Q: The target is an ArsR family DNA-binding transcriptional regulator from Paenochrobactrum: MTENDIFKALADPTRRAVFEKLATGHMNASSLREGMGISQPAMSQHLAVLRGAGLIREEKAGRYVNYEVNPDGLAFIAQWLNQYRAYWPKRIDDLKLLLKDMDQ

The starting minibinder is: SSEEGKEIAEKLLAFIDLVKHPENLIKNLSILIENKDLIKEFMPGEKSLEIIKKRYSKEEIEKIIEAMEQ

A model of the two together, with the target as the first chain:
Amino acid sequence: MTENDIFKALADPTRRAVFEKLATGHMNASSLREGMGISQPAMSQHLAVLRGAGLIREEKAGRYVNYEVNPDGLAFIAQWLNQYRAYWPKRIDDLKLLLKDMDQ
Amino acid sequence: SSEEGKEIAEKLLAFIDLVKHPENLIKNLSILIENKDLIKEFMPGEKSLEIIKKRYSKEEIEKIIEAMEQ
Repeated sequence: MTENDIFKALADPTRRAVFEKLATGHMNASSLREGMGISQPAMSQHLAVLRGAGLIREEKAGRYVNYEVNPDGLAFIAQWLNQYRAYWPKRIDDLKLLLKDMDQ
Repeated sequence: SSEEGKEIAEKLLAFIDLVKHPENLIKNLSILIENKDLIKEFMPGEKSLEIIKKRYSKEEIEKIIEAMEQ
């Protein structure tokens, strides 16, 4: 999975809503569609894009397929955000010096 | 130091909060996706500081520092 794949997959508001619903618990496609007003083919396509980006995964439960949030996808986003935190102390110092210059 | 600067500062503060609290990530995906480029303001560099000086008021910069320190 890549940064570009993840951000492209989540650029669609409907796909974000699908992903958010799965965060409450695993469920099948029929349950996901409840209240969303989208067709079964459209939901299938959204799930394929999210799965292809590594954001969700399938879990077989007999003849049923459940979907769930993929922890590896969440970890990737969290690591992407965290790489910038390493620069925060230096950036804070820079901003404090900038403020001092603006006082004059 | 315009109304545009205030709106951008509010978005940056929301993004900073998301970075600090990744447990809120899923419920705030729109903040992440729509503002992903603002995270570059955490990167060191004189060019970005010049942009920050032009974009934000002193008060807004103070709020940004406070948010980053918590």

Where do they meet?

A: The binder's first two helices cover target F7, L10, F19 and the stretch from L74 to R91. Its third and fourth follow target L95, L98, L99 and M102. All structures and binding effects here are predictions, unmeasured and possibly mistaken.

Q: Binder S30 grazes target R16. What does S30D do?

A: It is computed to be favorable and joins the parent sequence. D30 still only grazes R16, so attraction between opposite charges may be the reason.

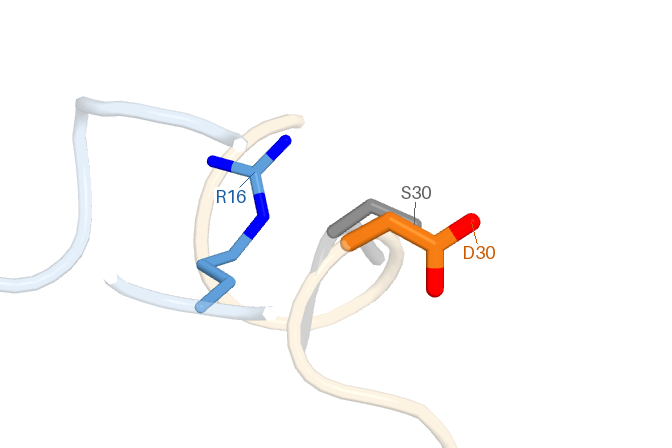
S30D beside target R16, with the old side chain gray, the new one orange and target residues blue. Here and below, any dashes link polar atoms that lie close in one sampled model; only those that persist from model to model count as bonds in the text.

Q: What about I39F, where the helix 2 isoleucine rests on target W80 and Y84?

A: The mutant is a much poorer predicted binder. F39 hardly reaches Y84 and leaves W80, suggesting that the ring fits badly in these surroundings.

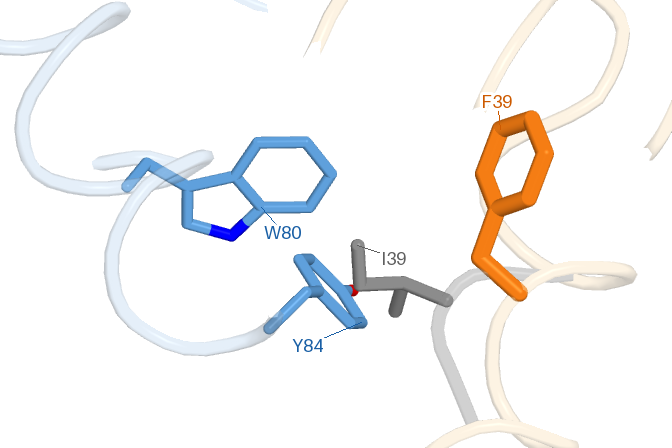
I39F with target W80 and Y84.

Q: And K36S/I39E/F42Y? K36 lies against target F7 and W80, I39 against W80 and Y84, and F42 brushes Y87 and R91.

A: That is computed to be strongly unfavorable. E39 hydrogen-bonds to target Y87, but positions 36 and 39 both leave W80, and binder M43 loses its contacts. Short or charged groups probably cover this aromatic patch poorly.

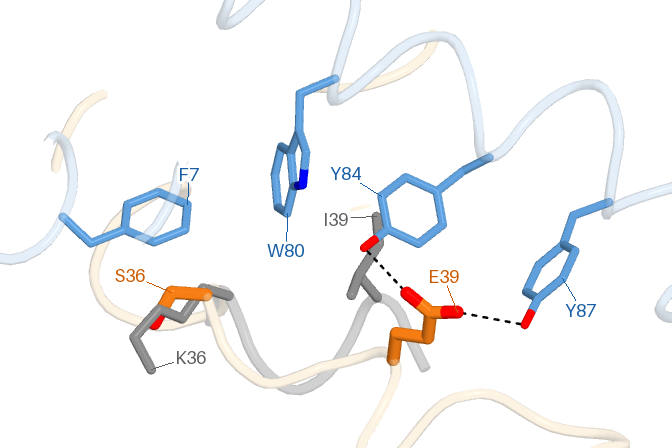
I39E and K36S among target F7, W80, Y84 and Y87.

Q: I16P/L25M/L49F spans three helices. I16 touches target W88, L25 touches I77, and L49 touches R91 and D94. How does it fare?

A: It is a far poorer predicted binder. M25 and F49 reach more of the target, but binder F15 and V19 lose contacts. Proline may distort helix 1, though its effect is not isolated.

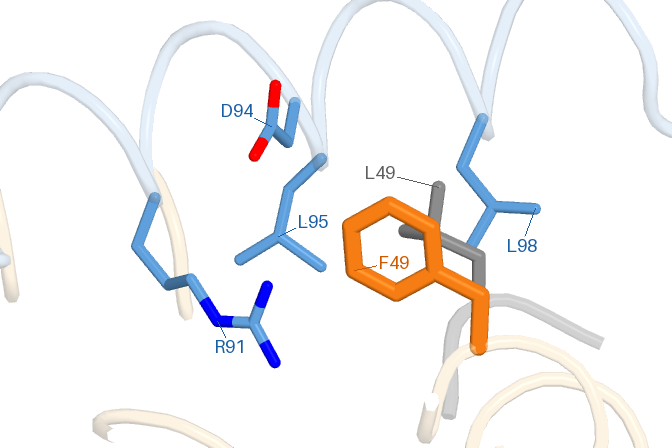
L49F near target R91, D94, L95 and L98.

Q: What of L29H/S48Q/S57N? L29 nestles against target L10, R16 and F19, S48 hydrogen-bonds to R91, and loop residue S57 skims M102.

A: The set is computed to be very unfavorable. H29 bonds to target E20 but leaves L10 and F19, while Q48 loses the R91 bond. Either loss could matter.

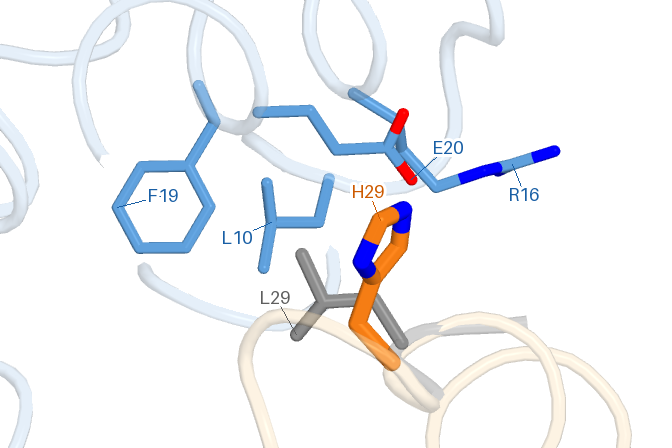
L29H with target L10, R16, F19 and E20.

Q: Binder P44, in helix 2, sits on target Y87. What happens with P44F?

A: A poorer predicted binder results. F44 adds target Y84, but binder L29 loses target R16 and binder L32 loses target F7. A shift in the pose may outweigh the local gain.

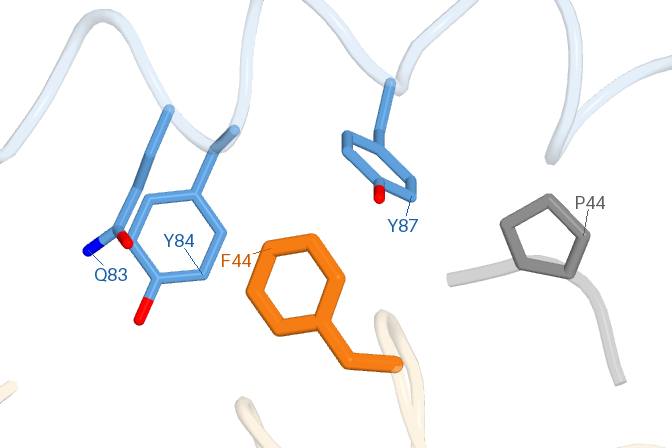
P44F near target Q83, Y84 and Y87, with the old binder overlaid on the new pose.

Q: And L18A/K53L/K58E? L18 grazes target L81, while K53 and K58 lie along L98, L99 and M102 and form salt bridges with D101 and D103.

A: These are computed to be highly unfavorable together. Both bridges vanish and E58 sits near the like-charged target D103, which plausibly explains much of the cost.

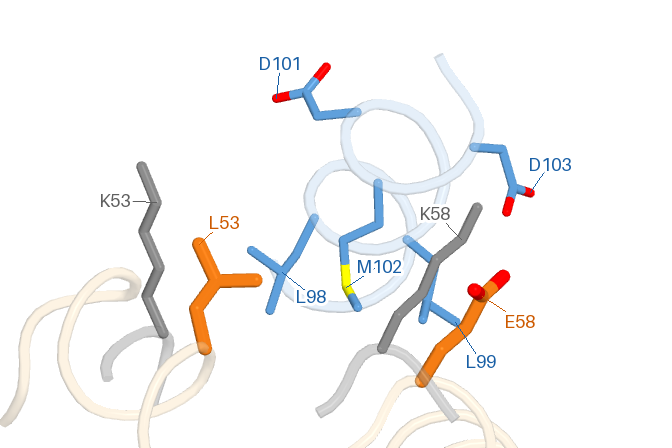
K58E and K53L with target L98, L99, D101, M102 and D103.

Q: How about K27E/I39F/P44F? K27 has no lasting target contact, I39 meets target W80 and Y84, and P44 meets Y87.

A: This mutant is a better predicted binder and becomes the parent sequence. F39 now lies on target Y84 and W88, F44 on Y84 and Y87, and binder F42 and M43 gain contacts. Each phenylalanine was unfavorable alone, so they may fit the aromatic patch jointly, though E27 could also contribute.

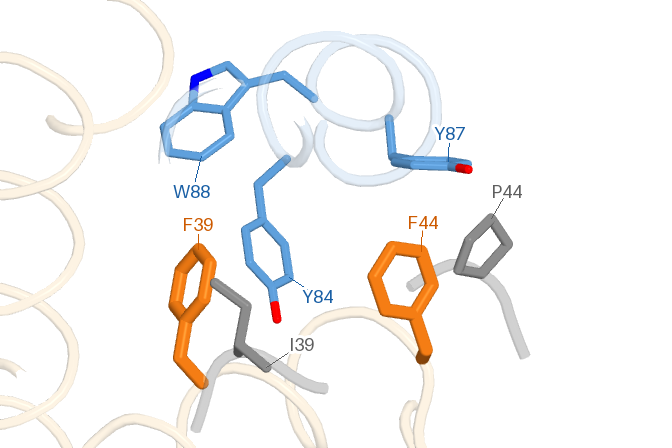
P44F and I39F with target Y84, Y87 and W88, the old binder overlaid on the new pose.

Q: What does L29W/F42K/M43L do? L29 touches target L10, R16 and F19, F42 touches R91 and L95, and M43 touches Y84, Y87, W88 and R91.

A: It makes a much poorer predicted binder. W29 reaches target I6 and F7 but leaves F19, K42 loses its hold, and L43 keeps only R91. Lost hydrophobic packing is a likely cause.

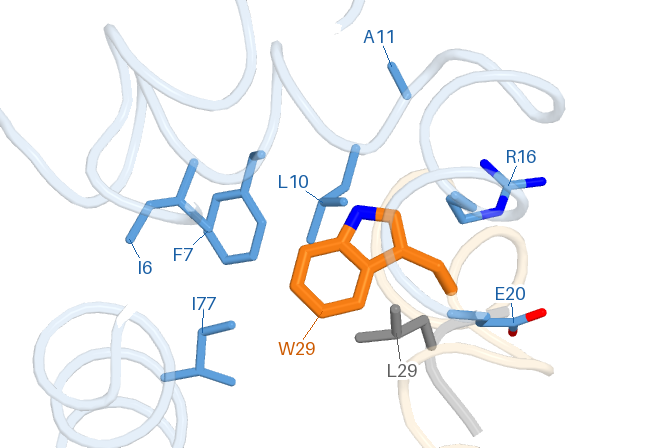
L29W among target I6, F7, L10 and R16.

Q: In helix 4, M68 contacts target W88, R91 and I92. What about M68H?

A: The edit is computed to be strongly unfavorable. H68 hydrogen-bonds to W88 and keeps I92 but loses R91. Flexible, nonpolar methionine seems to fit better than a polar ring.

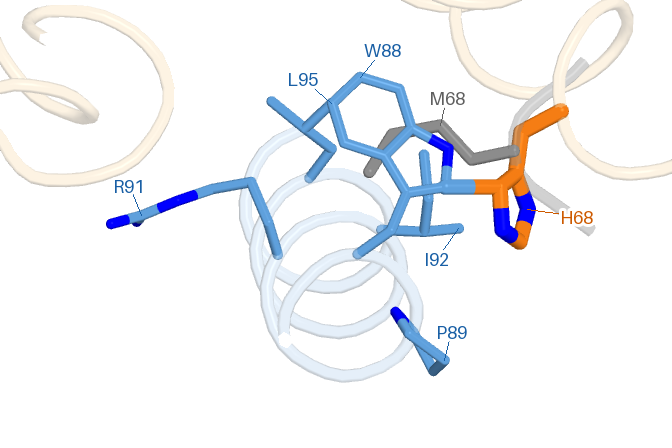
M68H with target W88, R91 and I92.

Q: And V19W, where the helix 1 valine meets target L81, R85 and W88?

A: It is a poorer predicted binder. W19 keeps those partners and adds a hydrogen bond to the L81 backbone, so the contacts don't explain the drop.

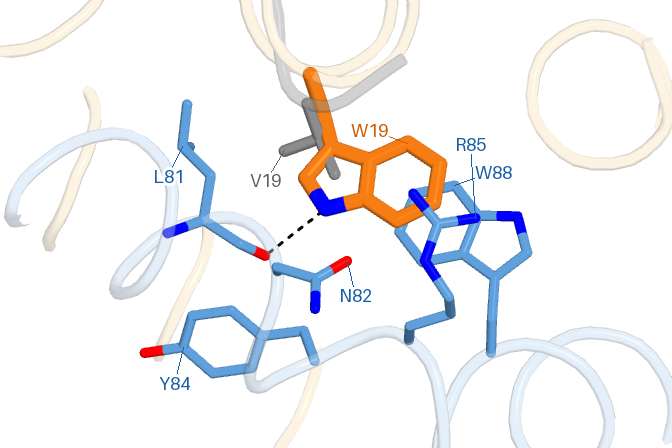
V19W beside target L81, R85 and W88.

Q: Binder K20 only brushes target R85 and W88. Does K20E matter?

A: It is computed to be about neutral, and the parent sequence keeps K20. E20 is just as peripheral, which may be why.

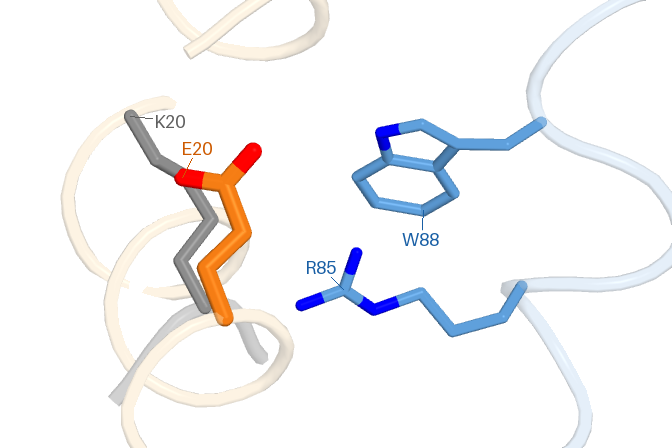
K20E near target R85 and W88.

Q: What about L29V/E34M/F44Y? L29 rests on target L10, R16 and F19, E34 pairs with R16, and F44 covers Y84 and Y87.

A: The combination is computed to be unfavorable. Y44 keeps both partners, but V29 trades target L10 for E20 and M34 loses the salt bridge. Shorter reach and lost charge may both count.

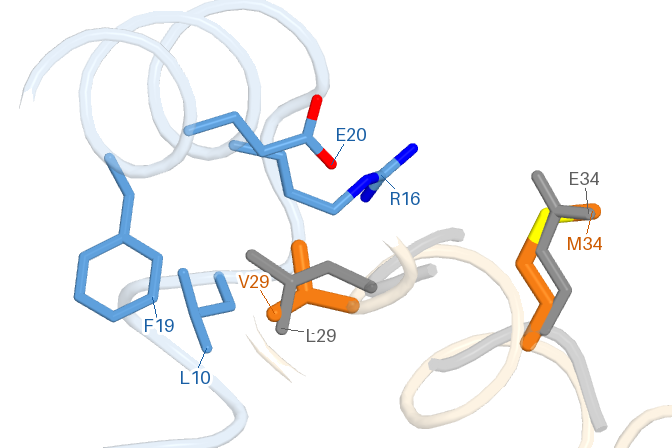
L29V and E34M with target L10, R16, F19 and E20.

Q: And F39Y/F44Y/Y56W? The phenylalanines cover target Y84, Y87 and W88, and loop residue Y56 skims M102.

A: This gives a poorer predicted binder. Y39 hydrogen-bonds to target W88 instead of lying against it, while the other two keep similar contacts. The patch may prefer rings without hydroxyls, but the edits aren't separated.

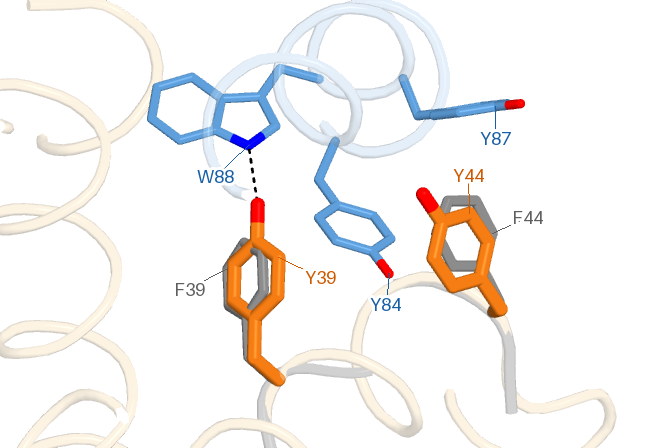
F44Y and F39Y against target Y84, Y87 and W88.

Q: How does I26L/L29R/I61V fare? I26 contacts target E20, A23 and L74, L29 contacts L10, R16 and F19, and I61 contacts L95, L99 and M102.

A: It is a far poorer predicted binder. R29 puts positive charge beside target R16, L26 leaves A23 and L74, and V61 loses L95. Repulsion and looser packing probably combine.

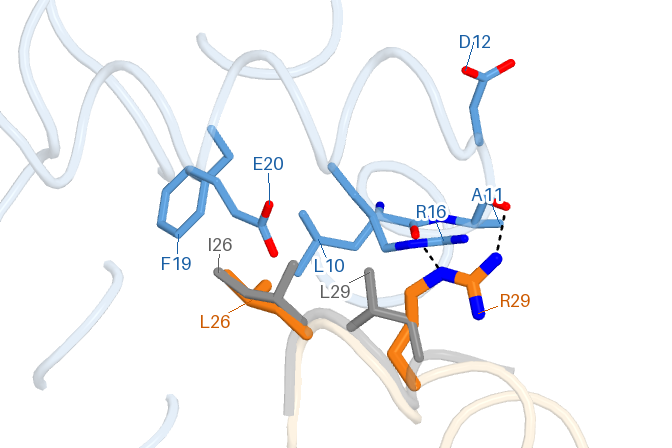
L29R and I26L near target L10, A11, R16 and E20, with the old binder overlaid on the new pose.

Q: Binder K40 lightly touches target Y84. What follows from K40E?

A: It is computed to be unfavorable. E40 gains a hydrogen bond to Y84 but approaches target E3, and that repulsion may outweigh it.

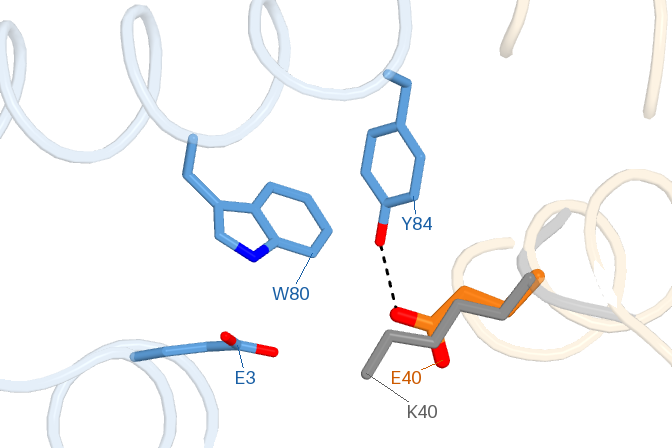
K40E with target E3, W80 and Y84.

Q: Which design is best overall?

A: K27E/S30D/I39F/P44F, a much better predicted binder than the start, with a confidently modelled interface: SSEEGKEIAEKLLAFIDLVKHPENLIENLDILIENKDLFKEFMFGEKSLEIIKKRYSKEEIEKIIEAMEQ

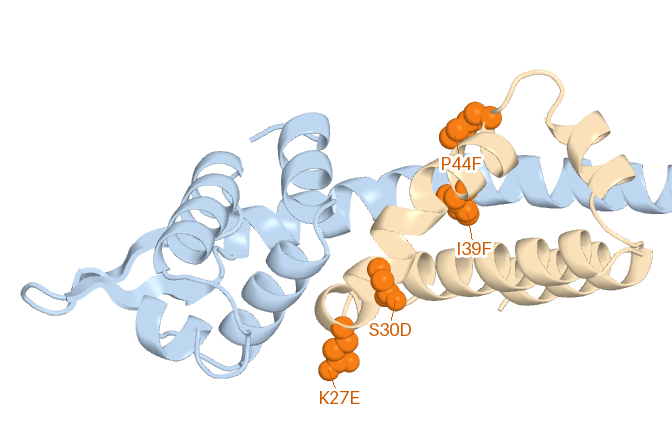
The final complex, with the target pale blue, the binder pale orange and side chains that differ from the start as orange spheres.

Q: So what does this target want from a binder?

A: The predictions favor broad nonpolar coverage edged with matching charges. That means leucine at binder position 29 against target L10 and F19, methionine at 43 and 68 around target W88, and phenylalanine at 42 on target R91 and L95. Phenylalanines at 39 and 44 suit target Y84, Y87 and W88, but helped only when introduced together, alongside E27. Binder V19 does better than a bulky tryptophan, and binder I52, I61 and I65 cover the target's L95 to M102 stretch.

They also favor acidic residues at 30 and 34 near target R16, and lysines at 53 and 58 facing target D101 and D103. They disfavor like charges at close range, polar replacements in the nonpolar patches and probably proline within helix 1, although several of these lessons rest on combined edits.